Client: The target is protein FAM136A from Cicadellinae: MEGYKRDEIQNAYEKQVNYIDKMYLRDIKKDMFECSAKCCENKTASVEEVNYCVDKCSAKYQEAHNYCINEFKNYQHRLQRCVSECNDAAKDRLGAQTSNAEVEAASKMFEDCARICIDKHVDLLPQFAKNVQEVLRQKMATNKVKPG

The starting antibody Fv, numbered sequentially along each chain, is: VH: QVQLQESGPGLVKPSETLSLTCTVSGGSLSRNIYELGWIRQPPGKGLEWIGSIDTGGSTDYNPSLKSRVTISVDTSKNQFSLKMNSMTAADTAVYYCARDPDEANNFRNLPFSQVFGYWGQGTLVTVSS VL: QSALTQPPSVSGAPGQRVAISCTGSSANPGLLSDVHWYQQLPRTAPKLLIYGDNKRPSGVPDRFSGSQSGTSASLVITGLQPEDEADYFCQSFSLLKAANVFGTGTKVTVL

In silico complex, binder last:
């Protein structure tokens, strides 16, 4: 029973990642490859000039990709804090001399609390992903990179 | 091909600070977000994650070690480093640096676990009294 | 120290199938995220064998496969070869520990 909840959060996360890729990152990546191909058409440029041109074509994709990485790291840190609070609450119920039964009860309390944290963060994912998309859309409109 | 190499002292006295550097060759740390980690292995024992840093400077530390560990990265030198204070005999281990594999360098894997695809050869650090 | 539990050793003859389990504890579930597997040959660094439960990086033979169910993960080696004699470690992330955690390790012996 418990293991299937891990699959649920992984599946929910993957759905959002795939959607962001489909709607935003894949098009930026396509533009990067088209830009790079144009760099390679310059028959009078040196090897170094072509490599610099290609590097400039990658900047917009790198920025968008790095933004996504950082935002999903922030999402993970929010989940970690929620679970950490569950652990602290469970430990607060244990005294210096604690029976095995009390330890098991505190462990169950932790597990139930952590379940709520997971469910809350699964429910948060669609709106979190929408906010990421809105920022990506704005970055695409204002941070265009031209081949050099 | 990406290669990692640890460097630093092999012997540290109790209570002193360990300082290790990992040099990355065959690839640049400057272009993308890579996950860079330090892992240790006491002789004949299992692996312990010490901490990680990404090339943007964001750190994550094993809470059991966090109070005495600092990890840093210098992308212009293609290097990242480990500093661990207050060494004891229990810290004797082989220390590895590592980087995520290209296959998993995407945000699909970031929220829940780190993957270590490239490893240095390891350096034995002995803490002797 | 919390670790994912693995059998200390498994053995098989060349060509046989061996399986290695990796199990999180109920008080300390280490399998919330994807499970990765590493091979460590004697006196060498670990090598990534499986990532994301069941994905093989380039250069890893398809006789290595991984799976995950519940709090448990498994690495399967089919067609066991003498060069497969090594230590194998699972790895995941523990939300409780806020840490990457490695399994206790399994020595595979080829008879």
């Amino acid at each position: 029973m418990e293991g299937y909840k891990r699959d649920e959060i992984q599946n929910a996360y993957e759905k959002q990642v795939n959607y962001i890729d489909k709607m935003y990152l894949r098009d930026i990546k396509k533009d990067m490859f088209e830009c790079s191909a144009k760099c390679c058409e310059n028959k009078t440029a040196s090897v170094e000039e072509v490599n610099y041109c290609v590097d400039k074509c990658s900047a917009k994709y790198q920025e968008a990709h790095n933004y996504c990485i950082n935002e999903f790291k922030n999402y993970q840190h929010r989940l970690q804090r929620c679970v950490s609070e569950c652990n602290d609450a469970a430990k607060d119920r244990l005294g210096a001399q604690t029976s095995n039964a009390e330890v098991e009860a505190a462990s169950k309390m932790f597990e139930d609390c952590a379940r709520i944290c997971i469910d809350k963060h699964v429910d948060l994912l669609p709106q979190f992903a929408k906010n990421v998309q809105e920022v990506l859309r704005q970055k695409m409109a204002t941070n265009k990179v031209k081949p050099g | 091909q990406v290669q990692l190499q640890e460097s630093g002292p092999g012997l540290v006295k109790p209570s002193e600070t360990l300082s290790l550097t990992c040099t990355v060759s065959g690839g640049s740390l400057s272009r993308n977000i890579y996950e860079l980690g330090w892992i240790r292995q006491p002789p004949g024992k299992g692996l312990e994650w010490i901490g990680s840093i990404d090339t943007g400077g964001s750190t994550d530390y094993n809470p059991s070690l966090k109070s005495r560990v600092t990890i840093s990265v210098d992308t212009s030198k293609n290097q990242f480093s480990l500093k661990m204070n207050s060494m004891t005999a229990a810290d004797t281990a082989v220390y590895y640096c590592a980087r995520d594999p290209d296959e998993a360098n995407n945000f699909r894997n970031l929220p829940f676990s780190q993957v270590f695809g490239y490893w240095g050869q390891g350096t034995l650090v002995t803490v002797s009294s | 120290q919390s670790a994912l539990t693995q059998p200390p050793s498994v053995s098989g003859a060349p060509g046989q199938r061996v399986a290695i389990s990796c199990t999180g504890s109920s008080a300390n579930p280490g399998l919330l995220s994807d499970v990765h597997w590493y091979q460590q040959l004697p006196r060498t660094a670990p090598k990534l064998l499986i990532y994301g439960d069941n994905k093989r990086p380039s250069g890893v033979p398809d006789r290595f496969s991984g799976s995950q169910s519940g709090t448990s993960a498994s690495l399967v080696i089919t067609g066991l070869q003498p060069e497969d004699e090594a230590d194998y470690f699972c790895q995941s992330f523990s939300l409780l520990k806020a840490a990457n955690v490695f399994g206790t390790g399994t020595k595979v012996t080829v008879l």

Consultant: All structures and binding outcomes discussed here are computed predictions, not measurements.

Client: Before I order heavy-chain Phe107→Leu, tell me: does it hurt binding?

Consultant: No, it's predicted to be essentially neutral. In CDR-H3, leucine keeps the backbone hydrogen bond to target Tyr13 and the packing against Val17, Cys68 and Ile69, but loses Leu25 and Phe72. A smaller hydrophobe seems adequate, perhaps helped by new contacts elsewhere. The start remains the working design.

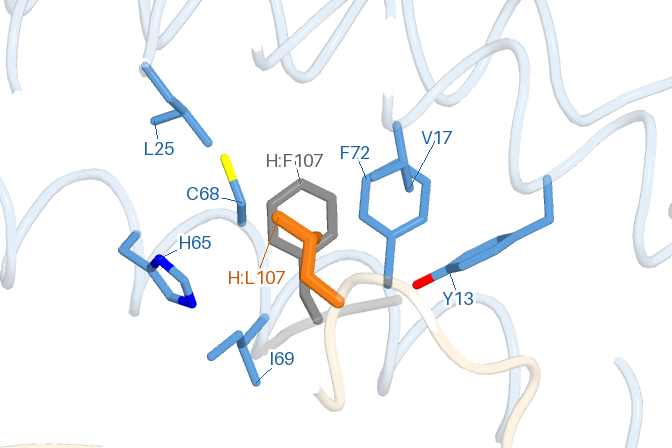
Heavy-chain Phe107→Leu, old side chain gray and new orange, with target residues including Tyr13, Val17 and Ile69 in blue. These views use one predicted model apiece and draw its polar contacts as dashes; the text goes by what most predictions agree on, which may be fewer bonds.

Client: Is binding gained or reduced with light-chain Ser26→Thr?

Consultant: Neither; predicted binding is about unchanged. Neither small hydroxyl side chain holds a steady target contact from this CDR-L1 position, and the mutation is set aside.

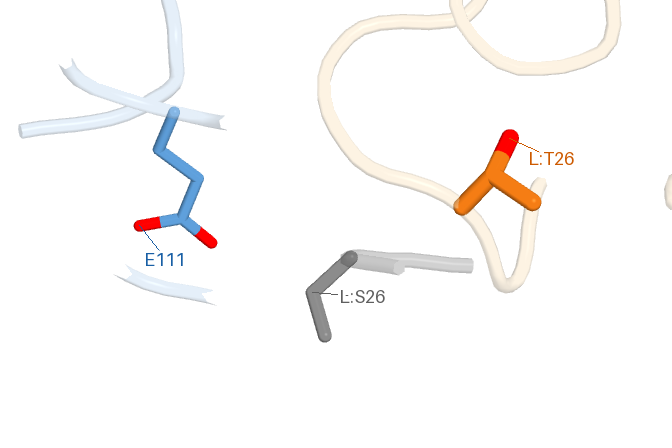
Light-chain Ser26→Thr with target Glu111.

Client: Tag heavy-chain Leu110→Tyr + light-chain Leu32→Ile: better, worse or tie.

Consultant: A predicted tie, so neither is kept. Leu110 in CDR-H3 only grazes target Gln76, and tyrosine finds no lasting partner. In CDR-L1, isoleucine brushes target Arg6 and Ile118 as leucine does, plus Ile9. Little contact is lost or gained.

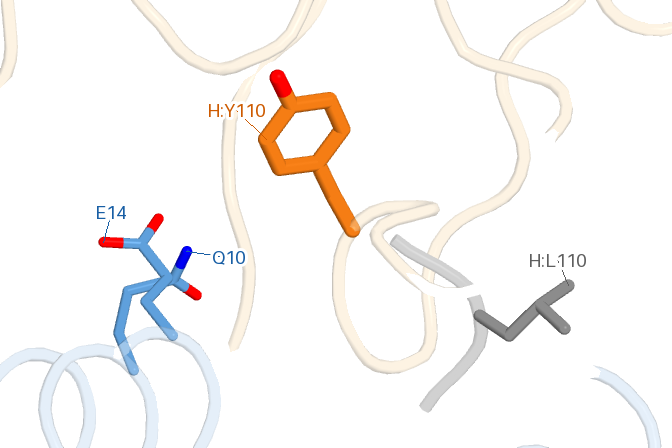
Heavy-chain Leu110→Tyr with target Gln10 and Glu14, the old binder overlaid on the new pose.

Client: Would heavy-chain Phe107→Tyr + light-chain Pro29→Leu hurt binding?

Consultant: No, it's modelled as roughly neutral, though the pose shifts. Tyrosine preserves the backbone bond to target Tyr13 and most of the ring's packing, trading Leu25 for His65. Light-chain position 29 has no stable target contact either way. The working design stands.

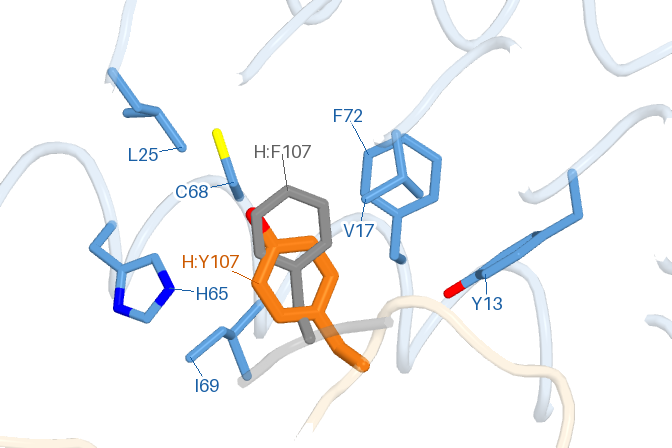
Heavy-chain Phe107→Tyr with target residues including Tyr13, Leu25 and His65.

Client: Does light-chain Leu32→Gln raise or lower binding?

Consultant: Neither appreciably, by prediction, so leucine stays. The polar glutamine skims target Tyr4 and Arg6 instead of Arg6 and Ile118. Elsewhere, light-chain Ser33 and Gln68 pick up target Arg6, while heavy-chain Arg31 loses its salt bridge to target Asp55.

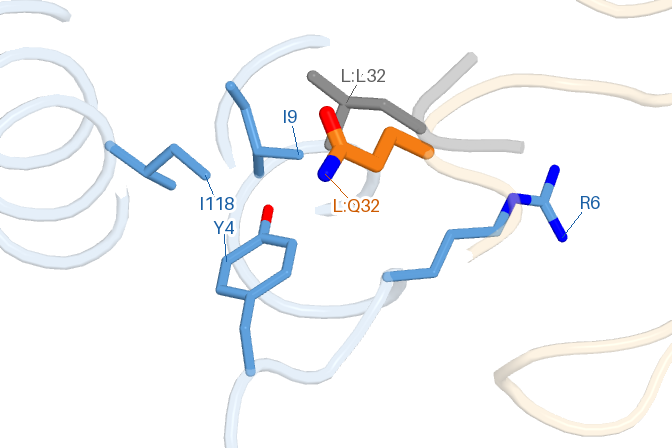
Light-chain Leu32→Gln with target Tyr4, Arg6, Ile9 and Ile118.

Client: Better, worse or tie for heavy-chain Ser58→Leu + Asn106→Glu?

Consultant: Worse in the prediction, and both are dropped. In CDR-H2, serine's faint contact with target Lys73 gives way to leucine packing against His77. Position 106 in CDR-H3 only brushes target His65 before and after. Heavy-chain Ile33 moves its packing from target Asn66 and Ile69 to Lys73, and the Asp55 salt bridge goes. That rearrangement may be the cost, but neither mutation can be singled out.

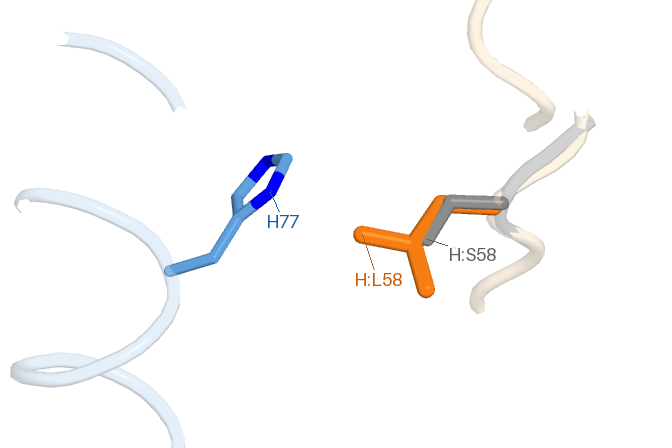
Heavy-chain Ser58→Leu with target His77, the old binder overlaid on the new pose.

Client: Before heavy-chain Asn32→Tyr goes on the order sheet, does it hurt binding?

Consultant: No, it's predicted to help. This CDR-H1 asparagine hardly reaches target Gln62 and Asn66, whereas tyrosine lies against Tyr61, Gln62 and His65. The broad ring probably covers helix surface that the short amide cannot. This becomes the working design.

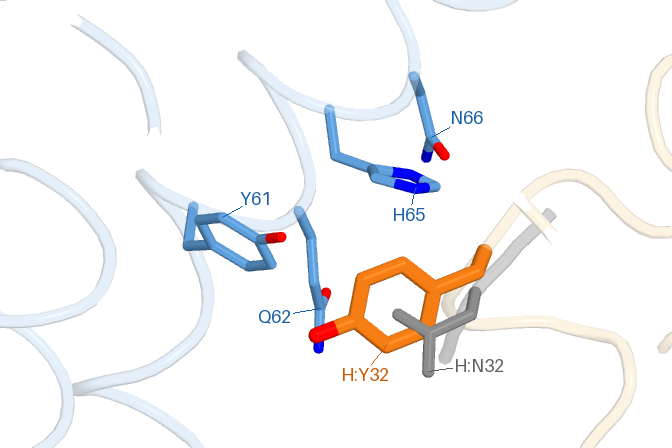
Heavy-chain Asn32→Tyr with target Tyr61, Gln62, His65 and Asn66.

Client: Is binding gained or reduced with light-chain Ser26→Ile + Leu95→Tyr?

Consultant: Neither; computed binding is about level with the new working design. Position 26 still lacks a steady partner, and in CDR-L3, tyrosine rests on target Gln80 where leucine rests on Val83. It looks like an even exchange, and neither is carried forward.

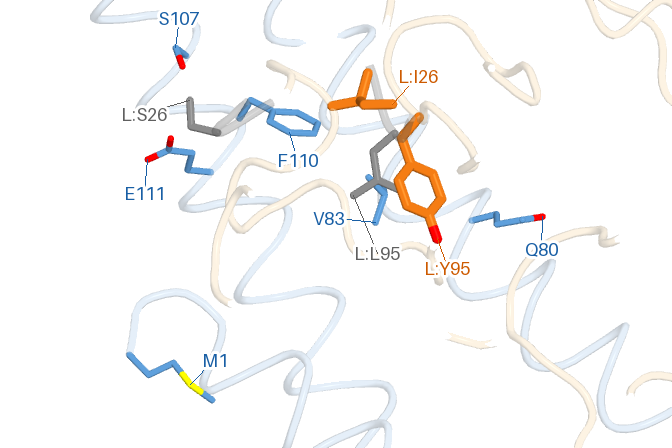
Light-chain Ser26→Ile + Leu95→Tyr with target residues including Gln80, Val83 and Glu111.

Client: Tag heavy-chain Asn105→Phe + light-chain Leu96→Ser as better, worse or tie.

Consultant: Better, as predicted, and both join the working design. Asn105 in CDR-H3 offers a backbone hydrogen bond to target His65; phenylalanine instead nestles among Val17, Leu25, His65, Cys68, Ile69 and Phe72, a largely hydrophobic patch suited to an aromatic ring. Heavy-chain Phe107 and Arg108 give up some packing there.

In CDR-L3, Leu96 only grazes target Asn87 by this stage, while serine makes a backbone hydrogen bond to it and sits against Phe110. Burying the new ring is a plausible source of the gain, but the mutations arrive together, so their shares are unknown.

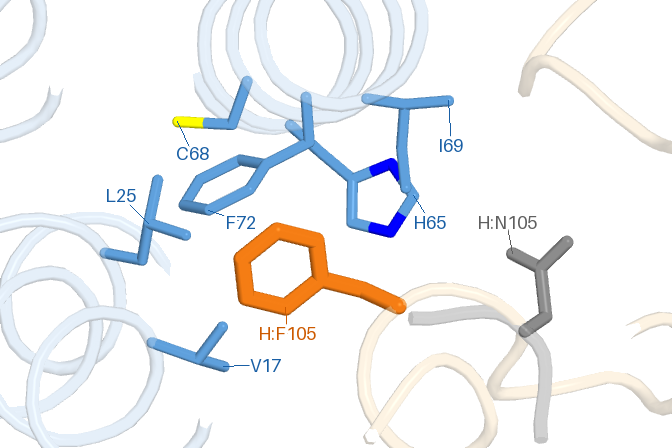
Heavy-chain Asn105→Phe with target Val17, Leu25, His65, Cys68, Ile69 and Phe72, the old binder overlaid on the new pose.

Client: If I order heavy-chain Ile33→Gln + Leu110→Ser, does binding suffer?

Consultant: Yes, predicted binding suffers badly, so neither is kept. Glutamine retains isoleucine's backbone bond to target Asn66 and its packing with Asn66 and Ile69. Serine replaces leucine's packing against target Gln10 with a backbone bond to Gln76. Heavy-chain Phe105 loses target His65, and the light chain loses packing with target Ile9 and Phe110. These contacts hardly explain so large a drop; making two hydrophobic side chains polar may make burial less favorable.

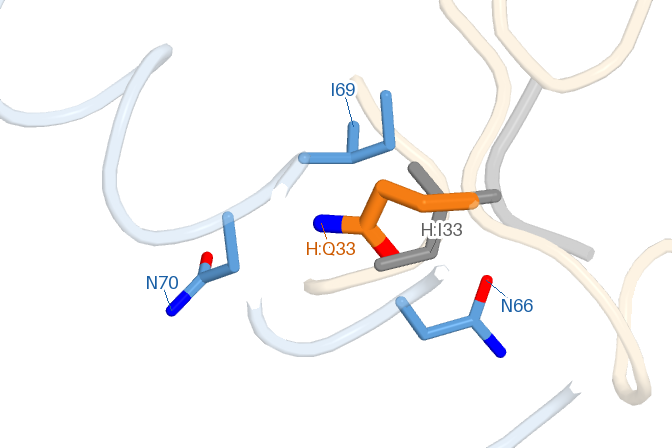
Heavy-chain Ile33→Gln with target Asn66, Ile69 and Asn70.

Client: Does binding rise or fall with heavy-chain Pro111→Leu?

Consultant: It's expected to stay about the same. Leucine, also nonpolar, keeps this CDR-H3 position against target Tyr13 but lets go of Gln76. The light chain gains a backbone bond to target Gln80 and loses packing with Ile9. Proline stays.

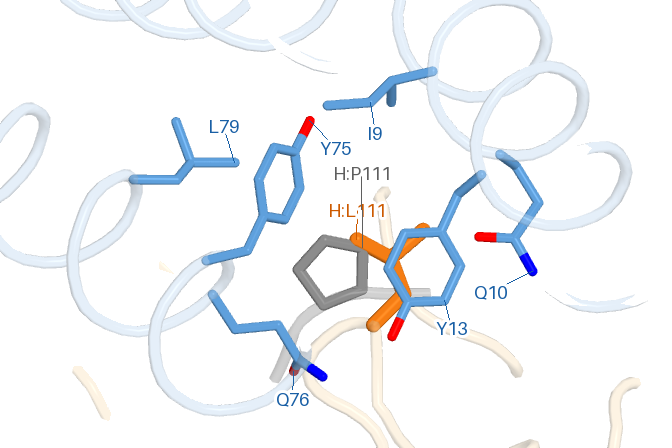
Heavy-chain Pro111→Leu with target residues including Tyr13 and Gln76.

Client: Is heavy-chain Glu35→Asp + light-chain Ser96→Gly better, worse or a tie?

Consultant: A computed tie. The shorter acid in CDR-H1 still forms the salt bridge with target Lys73. Glycine reduces serine's contacts with target Asn87 and Phe110 to light touches, suggesting that those are dispensable. The working design is unchanged.

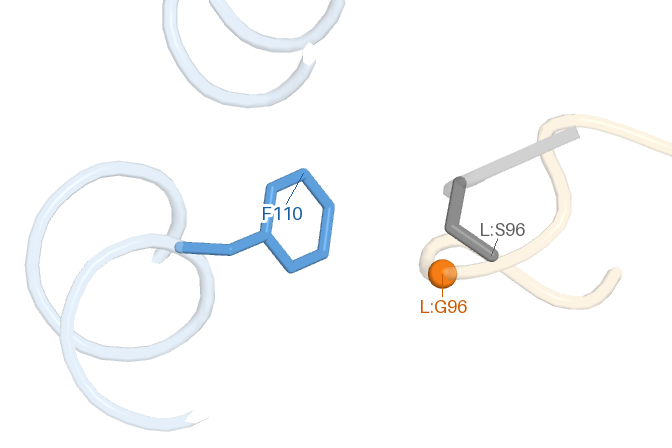
Light-chain Ser96→Gly with target Phe110.

Client: Before I order heavy-chain Arg31→Ser, does it hurt binding?

Consultant: No, the predicted effect is essentially neutral. Serine in CDR-H1 keeps the backbone bond to target Asn66 but gives up the Asp55 salt bridge and Gln62 packing. That charge pair apparently adds little, as is common where water competes for the charges. With no gain, arginine stays.

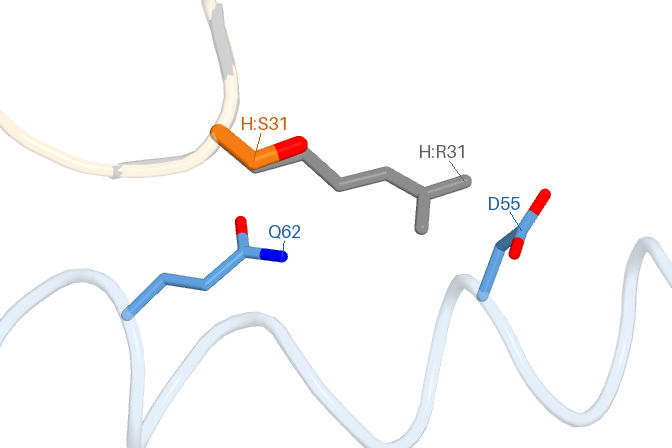
Heavy-chain Arg31→Ser with target Asp55 and Gln62.

Client: Is binding gained or reduced with heavy-chain Phe112→Thr + light-chain Gly30→Thr?

Consultant: Reduced, in the prediction, and both are discarded. The CDR-H3 phenylalanine spans target Gln76, Leu79 and Gln80, while threonine reaches only Gln80. Light-chain position 30 skims target Arg6 either way. Heavy-chain Pro111 loses target Tyr13, although heavy-chain Phe107 regains contacts. Losing the ring is the likelier cause, but it isn't tested alone.

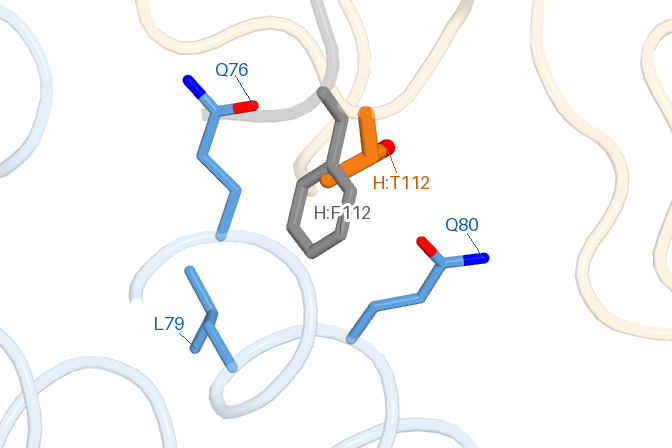
Heavy-chain Phe112→Thr with target Gln76, Leu79 and Gln80.

Client: Tag heavy-chain Tyr32→Val: better, worse or tie.

Consultant: Far worse, by prediction. Tyrosine's packing against target Tyr61, Gln62 and His65 gives way to glancing contacts with His65, Asn66 and Ile69. Both polar asparagine and nonpolar valine trail tyrosine here, which suggests that reach and a flat ring matter more than hydrophobicity alone. Tyrosine stays.

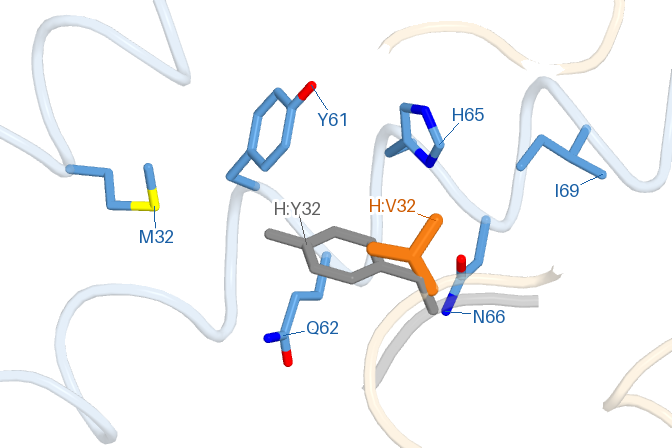
Heavy-chain Tyr32→Val with target residues including Tyr61, Gln62 and His65.

Client: Which design is best overall?

Consultant: Heavy-chain Asn32→Tyr + heavy-chain Asn105→Phe + light-chain Leu96→Ser, predicted to bind far better than the start, with a confidently modelled interface: VH: QVQLQESGPGLVKPSETLSLTCTVSGGSLSRYIYELGWIRQPPGKGLEWIGSIDTGGSTDYNPSLKSRVTISVDTSKNQFSLKMNSMTAADTAVYYCARDPDEAFNFRNLPFSQVFGYWGQGTLVTVSS VL: QSALTQPPSVSGAPGQRVAISCTGSSANPGLLSDVHWYQQLPRTAPKLLIYGDNKRPSGVPDRFSGSQSGTSASLVITGLQPEDEADYFCQSFSLSKAANVFGTGTKVTVL

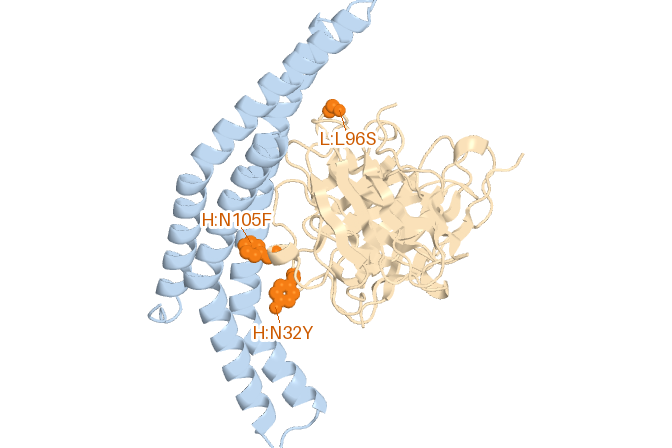
The final complex, target pale blue and binder pale orange, with side chains that differ from the start as orange spheres.

Client: What does this target want from a binder?

Consultant: The predictions favor heavy-chain aromatics laid against its helices. The clearest case is Tyr32, on target Tyr61, Gln62 and His65. Paired mutations also point to Phe105, in the target's hydrophobic patch around Val17, Ile69 and Phe72, and to Phe112, on target Gln76, Leu79 and Gln80. Heavy-chain Glu35 and Asp54 pair with target Lys73; aspartate appears to serve at 35, though removing either charge is untested.

The predictions argue against a small side chain at heavy-chain 32 and, less directly, against shrinking heavy-chain 112, making heavy-chain 33 and 110 polar together, or combining heavy-chain Ser58→Leu + Asn106→Glu. Heavy-chain 31, 107 and 111 and light-chain 26, 29, 32 and 95 tolerate the substitutions tried, with no clear predicted gain.